Supplementary note: stepwise mutation of a 68-residue minibinder against the iron donor protein CyaY

W60, a tryptophan on a β-strand of the iron donor protein CyaY from Myxococcia, presents a broad aromatic surface at the site considered here. CyaY is the bacterial relative of frataxin, a protein linked to iron-sulfur cluster assembly. Around W60 lie the small residues A62 and A67, the polar H69, and several arginines (R47, R64 and R66) that make much of the surface basic. A second patch, formed by R7 and the stretch from S51 to P55, lies at the edge of the site. All structures and binding outcomes below were computed, and none was measured in an experiment.

Target sequence: MEEKVYRQLVDQAFARIDAAFEDADPDLAESALSQGTLTVTFNNRLRLIISPQTPVRQIWVAFRDRAWHLDHQADTGSWVDDRGQGVELYRLVEQLAHEQAGLQIRV

Starting binder sequence: GKIYRFIYKDKLFDIEVVARAKNEIFLQITDEKGNEYYGGAPKSKVEFNSDGTITIPDEAIEMAYASQ

The two are predicted to dock like this:
Amino acid sequence: MEEKVYRQLVDQAFARIDAAFEDADPDLAESALSQGTLTVTFNNRLRLIISPQTPVRQIWVAFRDRAWHLDHQADTGSWVDDRGQGVELYRLVEQLAHEQAGLQIRV
Amino acid sequence: GKIYRFIYKDKLFDIEVVARAKNEIFLQITDEKGNEYYGGAPKSKVEFNSDGTITIPDEAIEMAYASQ
Repeated sequence: MEEKVYRQLVDQAFARIDAAFEDADPDLAESALSQGTLTVTFNNRLRLIISPQTPVRQIWVAFRDRAWHLDHQADTGSWVDDRGQGVELYRLVEQLAHEQAGLQIRV
Repeated sequence: GKIYRFIYKDKLFDIEVVARAKNEIFLQITDEKGNEYYGGAPKSKVEFNSDGTITIPDEAIEMAYASQ
């Protein structure tokens, strides 16, 4: 994948996730996009880190004791982990927001 | 979390561990201007030194820069 195309796909994914938190109670969760990284902060303590990893054309997600490396699926427009965990980016964000903050966001 | 120091090409970085997965550690990397970058390193290549520095592979900084 050409780097320019990769960065466009990442920008689209991050904008979509960031928008999903727009109406969330900021005391429960707040997203911030800074320096190309998307961070979701829960109760000002725990951070969900969603970052590009450009040399490998992936999105990396990190939270507490878990991490995921996600590949773009051109046929579905989804991002799926490369380790057989069956994890998809947008469903993962929904799941973590619900587990951590009780939120029912749609990404 | 605890902030560690790391020197790469004669520049000082502040390193914070932001996640600890099974075989890797995710790092927030802050340069001297306050810019924040994120990267990872295999646990086997990371040492937390008692003097407040961290040993990580140079690739952690290099990949974080390449991704921003």

In the starting model, the binder's strands 2, 3 and 4 covered the target strands, and its C-terminal helix met the proline-containing patch. Binder F26 packed against W60, A62 and A67, E24 bonded to H69 and R83, and S67 bonded to the backbone of P52 and T54. Each step below was compared with the parent, meaning the best design so far.

The first step tested the mutation A21N on strand 2. Predicted binding of the target by this binder after A21N deteriorated, and the parent was kept. A21 had packed on target R66 and A67, whereas N21 made only slight contact with A67 and none with R66. Asparagine is larger and more polar than alanine, which may have suited this close-packed spot poorly.

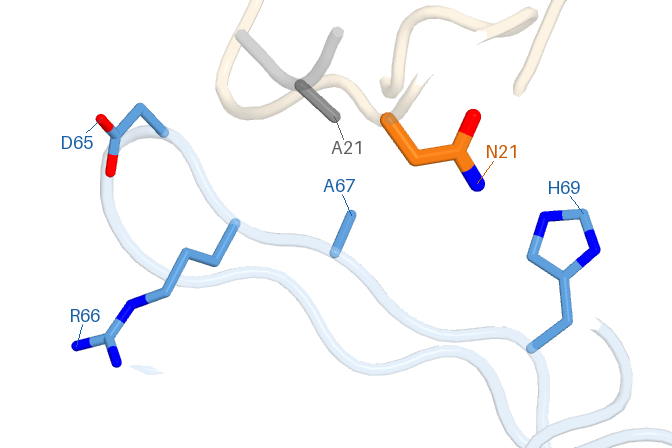
A21N in close-up, with the old side chain in gray, the new one in orange, and target residues D65, R66, A67 and H69 in blue. Here and below, any dashes link polar atoms that lie close in one sampled model; a bond that most other predictions lack is treated as absent in the text.

The next step tested R20D, also on strand 2. Given R20D, the model expected binding that was improved, and the mutation was carried into the parent. The backbone-to-backbone hydrogen bond between residue 20 and target R64 was present before and after, so it cannot account for the gain; A21 even lost its packing on A67. A plausible reason is charge, since an acidic side chain replaced a basic one on a surface rich in arginine.

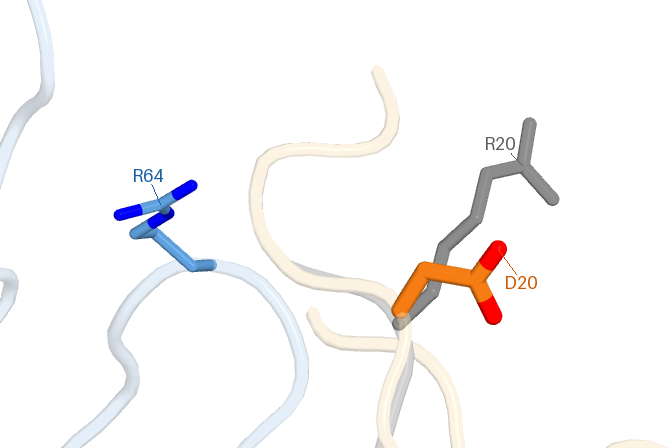
R20D in close-up, with target residue R64.

G39Q followed, on strand 4. With G39Q introduced, what the model showed was steady predicted binding, and the parent stayed as it was. G39 had only grazed target Q53, and Q39 did little more, lightly touching Q53 and W60. Elsewhere the changes were mixed: Y37 and Y38 gained packing on Q35 and T39, while N35 lost its hydrogen bond to Q35 and the helix lost packing on P55 and Q53. The new side chain formed no firm contact of its own, which may be why little changed.

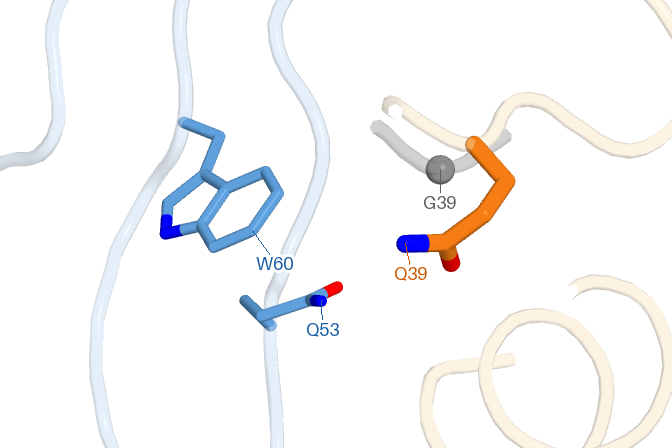
G39Q in close-up, with target residues Q53 and W60.

The following step tested S67N, near the end of the binder's helix. Predicted binding of the target by this binder after S67N deteriorated by a large margin, and the mutation was not kept. The S67 side chain had bonded to the backbone of P52 and T54 and packed on P52 and Q53. N67 kept both hydrogen bonds and the packing on P52, losing only Q53. The listed contacts therefore do not explain so large a drop, although the greater bulk of asparagine may have been poorly tolerated.

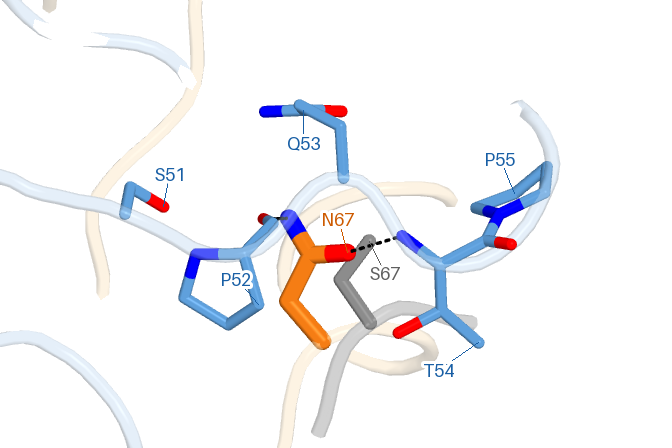
S67N in close-up, with target residues S51, P52, Q53, T54 and P55.

F26A was tested next, on strand 3. Given F26A, the model expected binding that was improved, and the parent now carried R20D and F26A. In the R20D parent, F26 had packed on I49, W60 and A62; A26 kept only W60. In exchange, V18 came to pack on R47, A19 on F63, and E24 gained a hydrogen bond to W60. One inference is that the smaller side chain let its neighbors settle more closely on the target, although contacts to Q35 and Q53 were lost elsewhere.

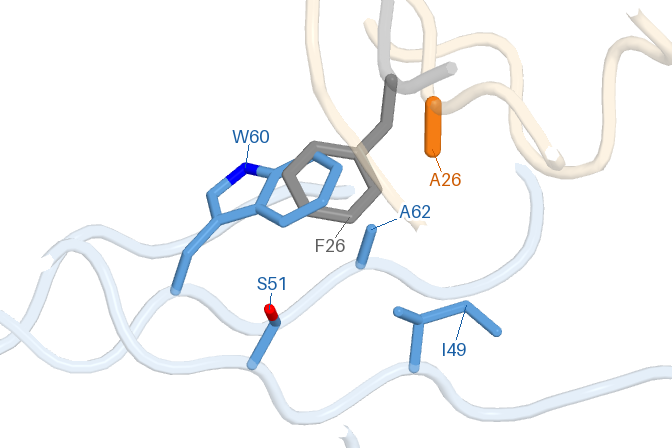
F26A in close-up, with target residues I49, S51, W60 and A62.

The next step combined E24R+A26K+Q28R, all on strand 3. With these three introduced, what the model showed was far looser predicted binding, and the parent was retained. Before the change, E24 had bonded to W60 and H69 and packed on A67, A26 had packed on W60, and Q28 had bonded to R47. The triple variant was not placed reliably, so its contacts cannot be read. Three added positive charges on a basic surface offer a likely reason, but the share of each mutation is unknown.

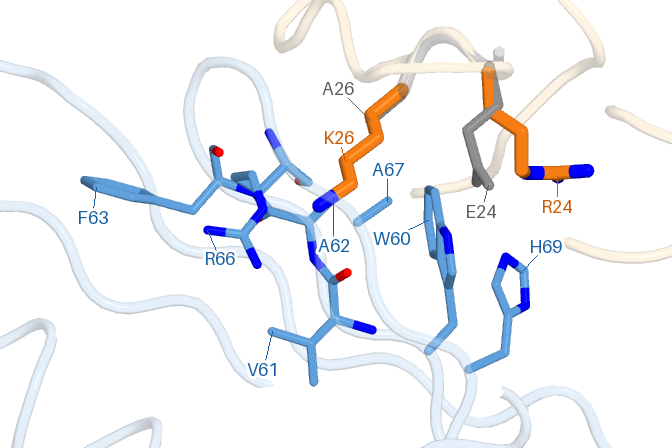
E24R and A26K in close-up, laid onto the earlier design's pose, with target residues W60, V61, A62, F63, R66, A67 and H69.

D20K+M63V+Q68Y came next, spread over strand 2, the helix and the C-terminus. Predicted binding of the target by this binder after D20K+M63V+Q68Y deteriorated strongly, and none of the three was kept. K20 held the backbone bond to R64. V63 made only faint contact with Q53 and P55, where M63 had packed on both. Y68 packed on Q35 but lost the backbone hydrogen bond that Q68 had made to R7. The restored positive charge and the shorter side chain at 63 may both have hurt, and the combination does not separate them.

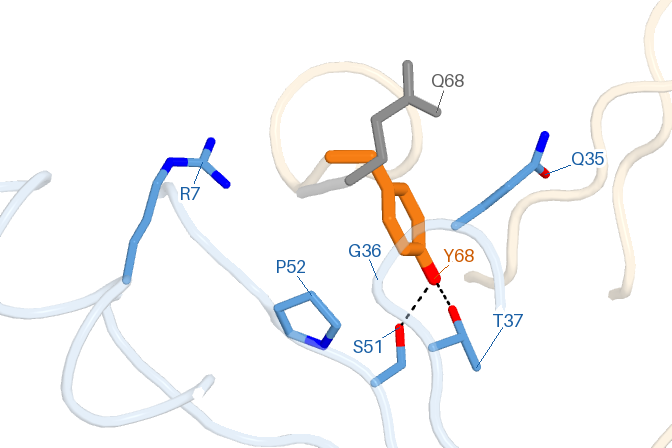
Q68Y in close-up, with target residues R7, Q35, G36, T37, S51 and P52.

The following step tested V18Q+E24M+M63Q. Given V18Q+E24M+M63Q, the model expected binding that was much diminished, and the parent was unchanged. V18 had packed on R47 and I49, E24 had bonded to W60 and H69, and M63 had packed on Q53 and P55. In the variant the binder sat elsewhere on the target: M24 lay against D11, F14, A15 and D18, Q63 met Q8, and Q18 had no lasting contact. With two greasy side chains made polar and the acid made greasy, the original placement may have lost its support.

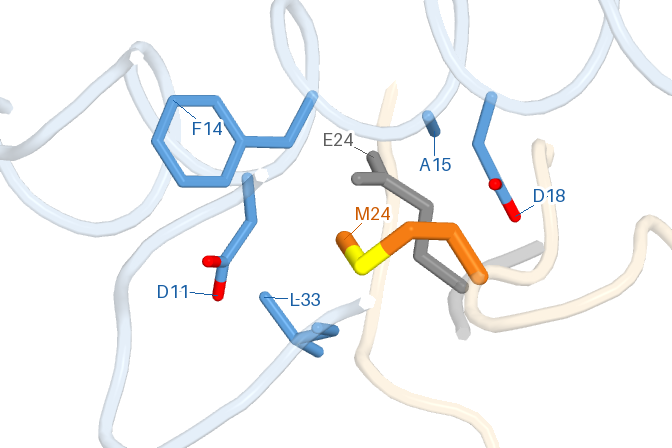
E24M in close-up, with the old binder laid onto the new pose and target residues D11, F14, A15, D18 and L33.

S67N was then tested again, this time on the parent carrying F26A. With S67N introduced, what the model showed was looser predicted binding, and serine stayed. S67 had bonded to the backbone of P52 and T54. N67 kept the bond to P52, lost T54, and added hydrogen bonds to S51 and, through its own backbone, to R7. Meanwhile A66 lost its backbone bond to R7 and its packing on P55, and M63 lost Q53. The larger side chain may have disturbed the fit of the helix end.

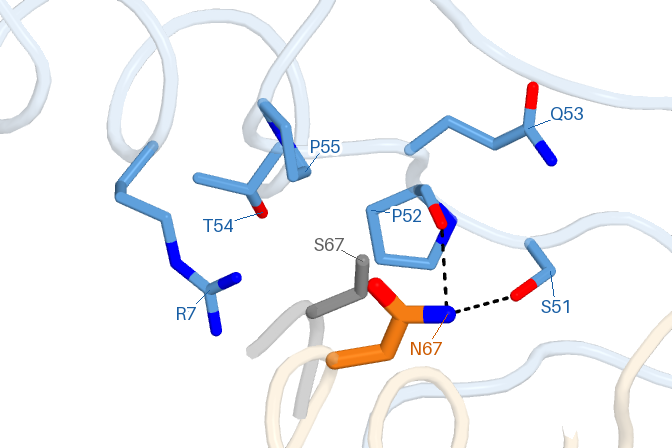
S67N in close-up on the later parent, with target residues R7, S51, P52, Q53, T54 and P55.

The next combination was A19T+A26T+S67K. Predicted binding of the target by this binder after A19T+A26T+S67K deteriorated by a wide margin, and the parent was kept. In it, A19 had packed on A62 and F63, A26 on W60, and S67 on P52. The model gave no trustworthy placement for the variant, so no new contacts can be described. Added bulk at all three positions is a possible cause, without any one being singled out.

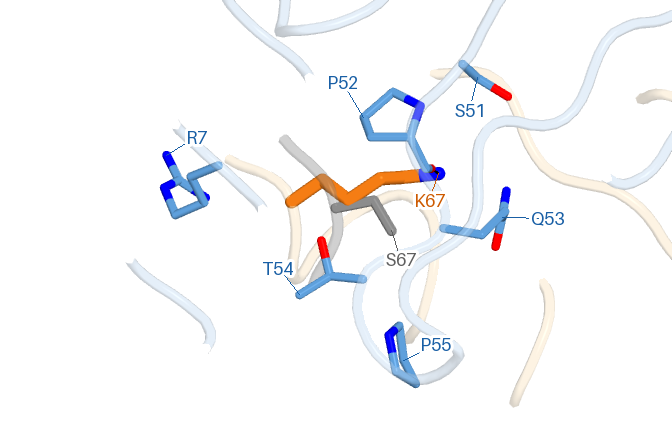
S67K in close-up, with target residues R7, S51, P52, Q53, T54 and P55.

E16L, on strand 2, was tested next. Given E16L, the model expected binding that was essentially unaltered, and E16 remained in the parent. E16 had formed a salt bridge with target R47; L16 had no lasting contact, and V18 also lost its packing on R47. The salt bridge thus seemed to add little to the prediction, perhaps because it lay in water, where such pairs often gain little.

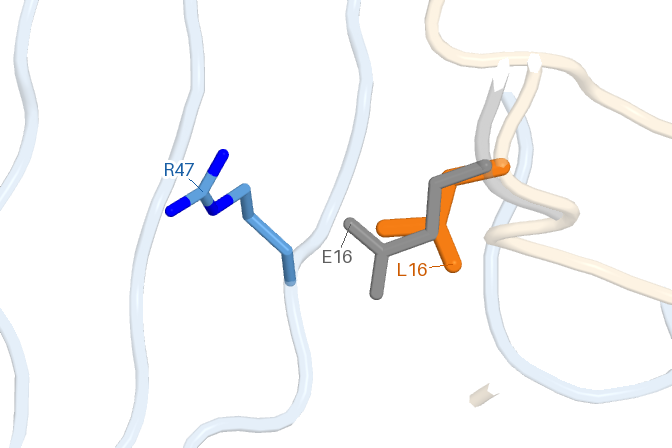
E16L in close-up, with target residue R47.

The following step tested A66W on the helix. With A66W introduced, what the model showed was looser predicted binding, and alanine was retained. A66 had made a backbone hydrogen bond to R7 and packed on P55. W66 only brushed R7 and T54, although S67 gained a backbone bond to T54. Tryptophan was probably too large for the space alanine had occupied.

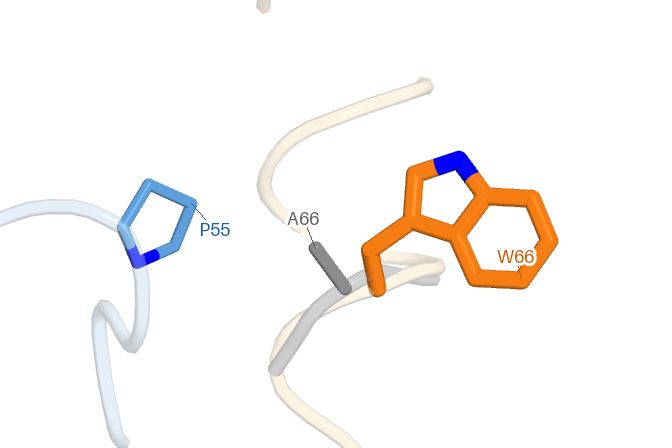
A66W in close-up, with target residue P55.

E24V+Y38I+G39F was tested next, across strands 3 and 4. Predicted binding of the target by this binder after E24V+Y38I+G39F deteriorated severely, and the parent did not change. E24 had bonded to W60 and H69, and Y38 had packed on T37, T39 and I49 while bonding to R47; G39 had barely met W60. The variant had no dependable pose. Valine and isoleucine cannot form the side-chain hydrogen bonds of the residues they replaced, which may have mattered, though the three effects cannot be separated.

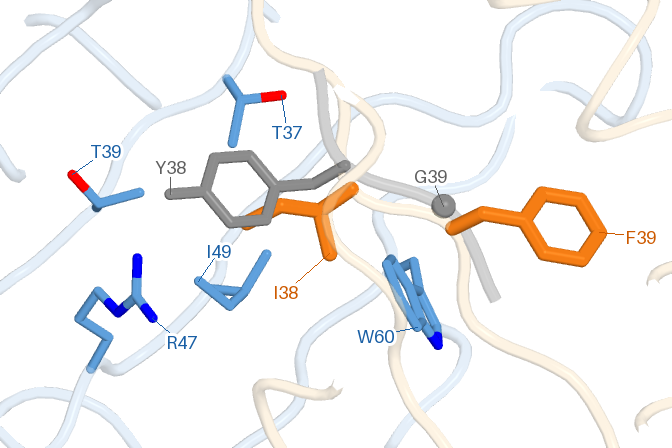
Y38I and G39F in close-up, laid onto the earlier design's pose, with target residues T37, T39, R47, I49 and W60.

K22P+Y37M+G39Q came next. Given K22P+Y37M+G39Q, the model expected binding that was improved, and all three joined the parent. P22 touched D65 as lightly as K22 had, and M37 lost the packing of Y37 on Q35. Q39 now bonded to Q53, while N35 and the backbone of E36 bonded to Q35. V18 lost R47 and I49, and E24 lost A67. The added polar contacts may have helped, but G39Q alone had earlier made little difference, so the gain cannot be assigned to one mutation.

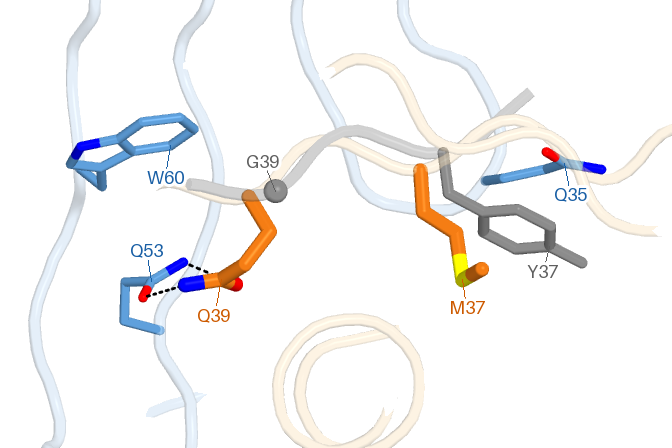
G39Q and Y37M in close-up, with target residues Q35, Q53 and W60.

The next step tested A21D+E24V+A66Y. With these introduced, what the model showed was much looser predicted binding, and the parent stood. A21 had packed on R66, E24 had bonded to W60 and H69, and A66 had packed on P55. No reliable pose emerged. The loss of the polar group at 24 and the extra bulk at 66 are both plausible contributors, but neither was isolated here.

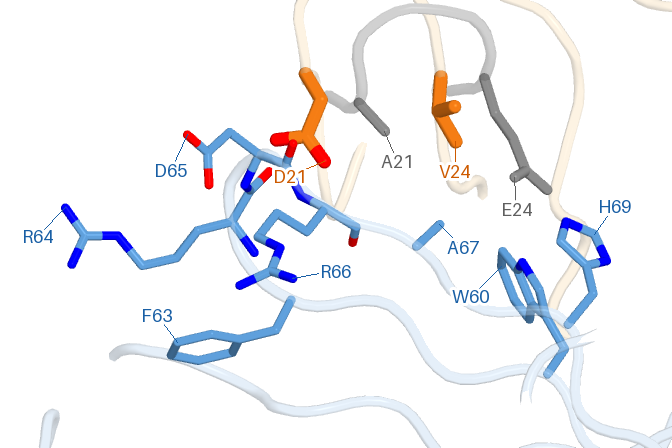
E24V and A21D in close-up, laid onto the earlier design's pose, with target residues W60, F63, R64, D65, R66, A67 and H69.

Y38A followed, on strand 4. Predicted binding of the target by this binder after Y38A deteriorated, and tyrosine was kept. Y38 had packed on T37, T39 and I49 and bonded to R47. A38 kept only backbone hydrogen bonds, to T37 and S51, and the bonds from N35 and E36 to Q35 disappeared. V18 regained I49 and E24 regained A67, evidently without making up for the lost aromatic surface.

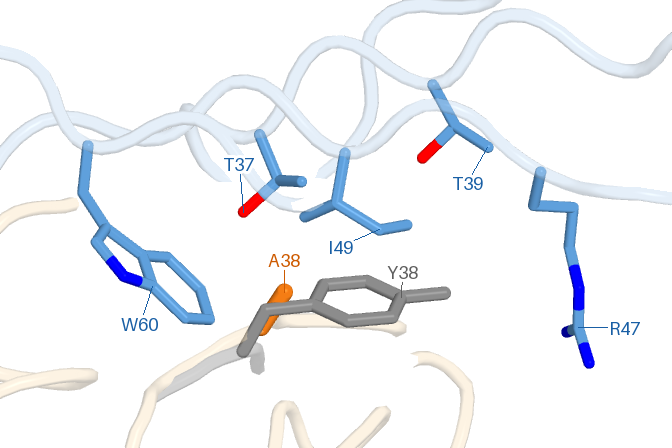
Y38A in close-up, with target residues T37, T39, R47, I49 and W60.

The last step tested E24I alone. Given E24I, the model expected binding that was greatly diminished, and the parent was left as it stood. E24 had bonded to W60 and H69 and packed on W60. I24 came without a dependable pose, so its contacts are unknown. Isoleucine cannot replace the hydrogen bonds of glutamate, which is the likeliest reason.

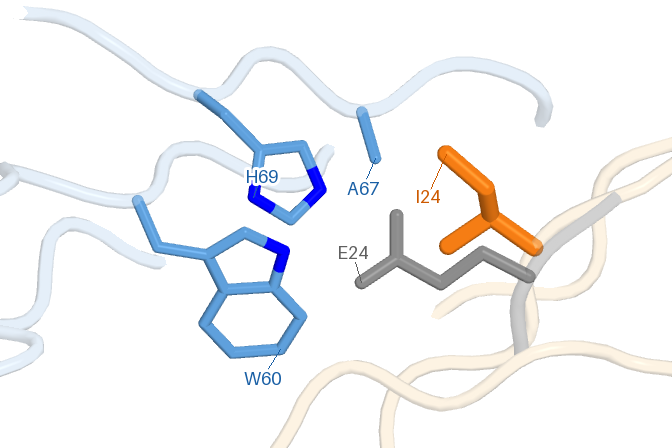
E24I in close-up, laid onto the earlier design's pose, with target residues W60, A67 and H69.

The best design overall therefore carried R20D+F26A+K22P+Y37M+G39Q, and its predicted binding was far better than that of the starting design.

Final binder sequence: GKIYRFIYKDKLFDIEVVADAPNEIALQITDEKGNEMYQGAPKSKVEFNSDGTITIPDEAIEMAYASQ

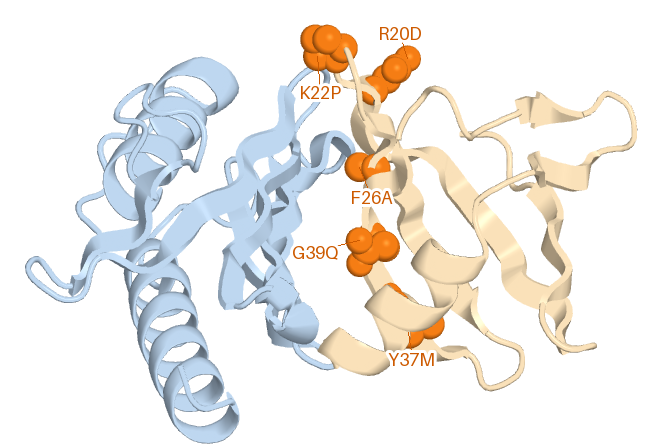
The whole final complex, with the target in pale blue, the binder in pale orange, and the side chains that differ from the start as orange spheres.

Taken together, the predictions favored a binder that met this site with small residues, a few well-placed polar groups and one large aromatic. The clearest requirement was at binder position 24, where glutamate reached W60 and H69: isoleucine alone was strongly disfavored, and every combination that replaced this glutamate also failed. Position 38 favored tyrosine, which covered T37, T39 and I49 and bonded to R47. Position 67 favored serine against the P52 to T54 backbone, since asparagine lost ground on two different parents. Alanine was favored at 21, beside R66, and at 66, beside P55, where larger residues did worse. Alanine also beat phenylalanine at 26, against W60, so a large aromatic partner was not needed there. At position 20, near R64, aspartate was favored over arginine, and the failure of a combination containing lysine agrees with this without proving it. The salt bridge from E16 to R47 appeared dispensable. The contributions of P22, M37 and Q39 remain unresolved, because they improved the prediction only together. For this target, the predictions advise against added positive charge near the arginines, bulk where alanine or serine fits closely, and greasy replacements for the glutamate at 24.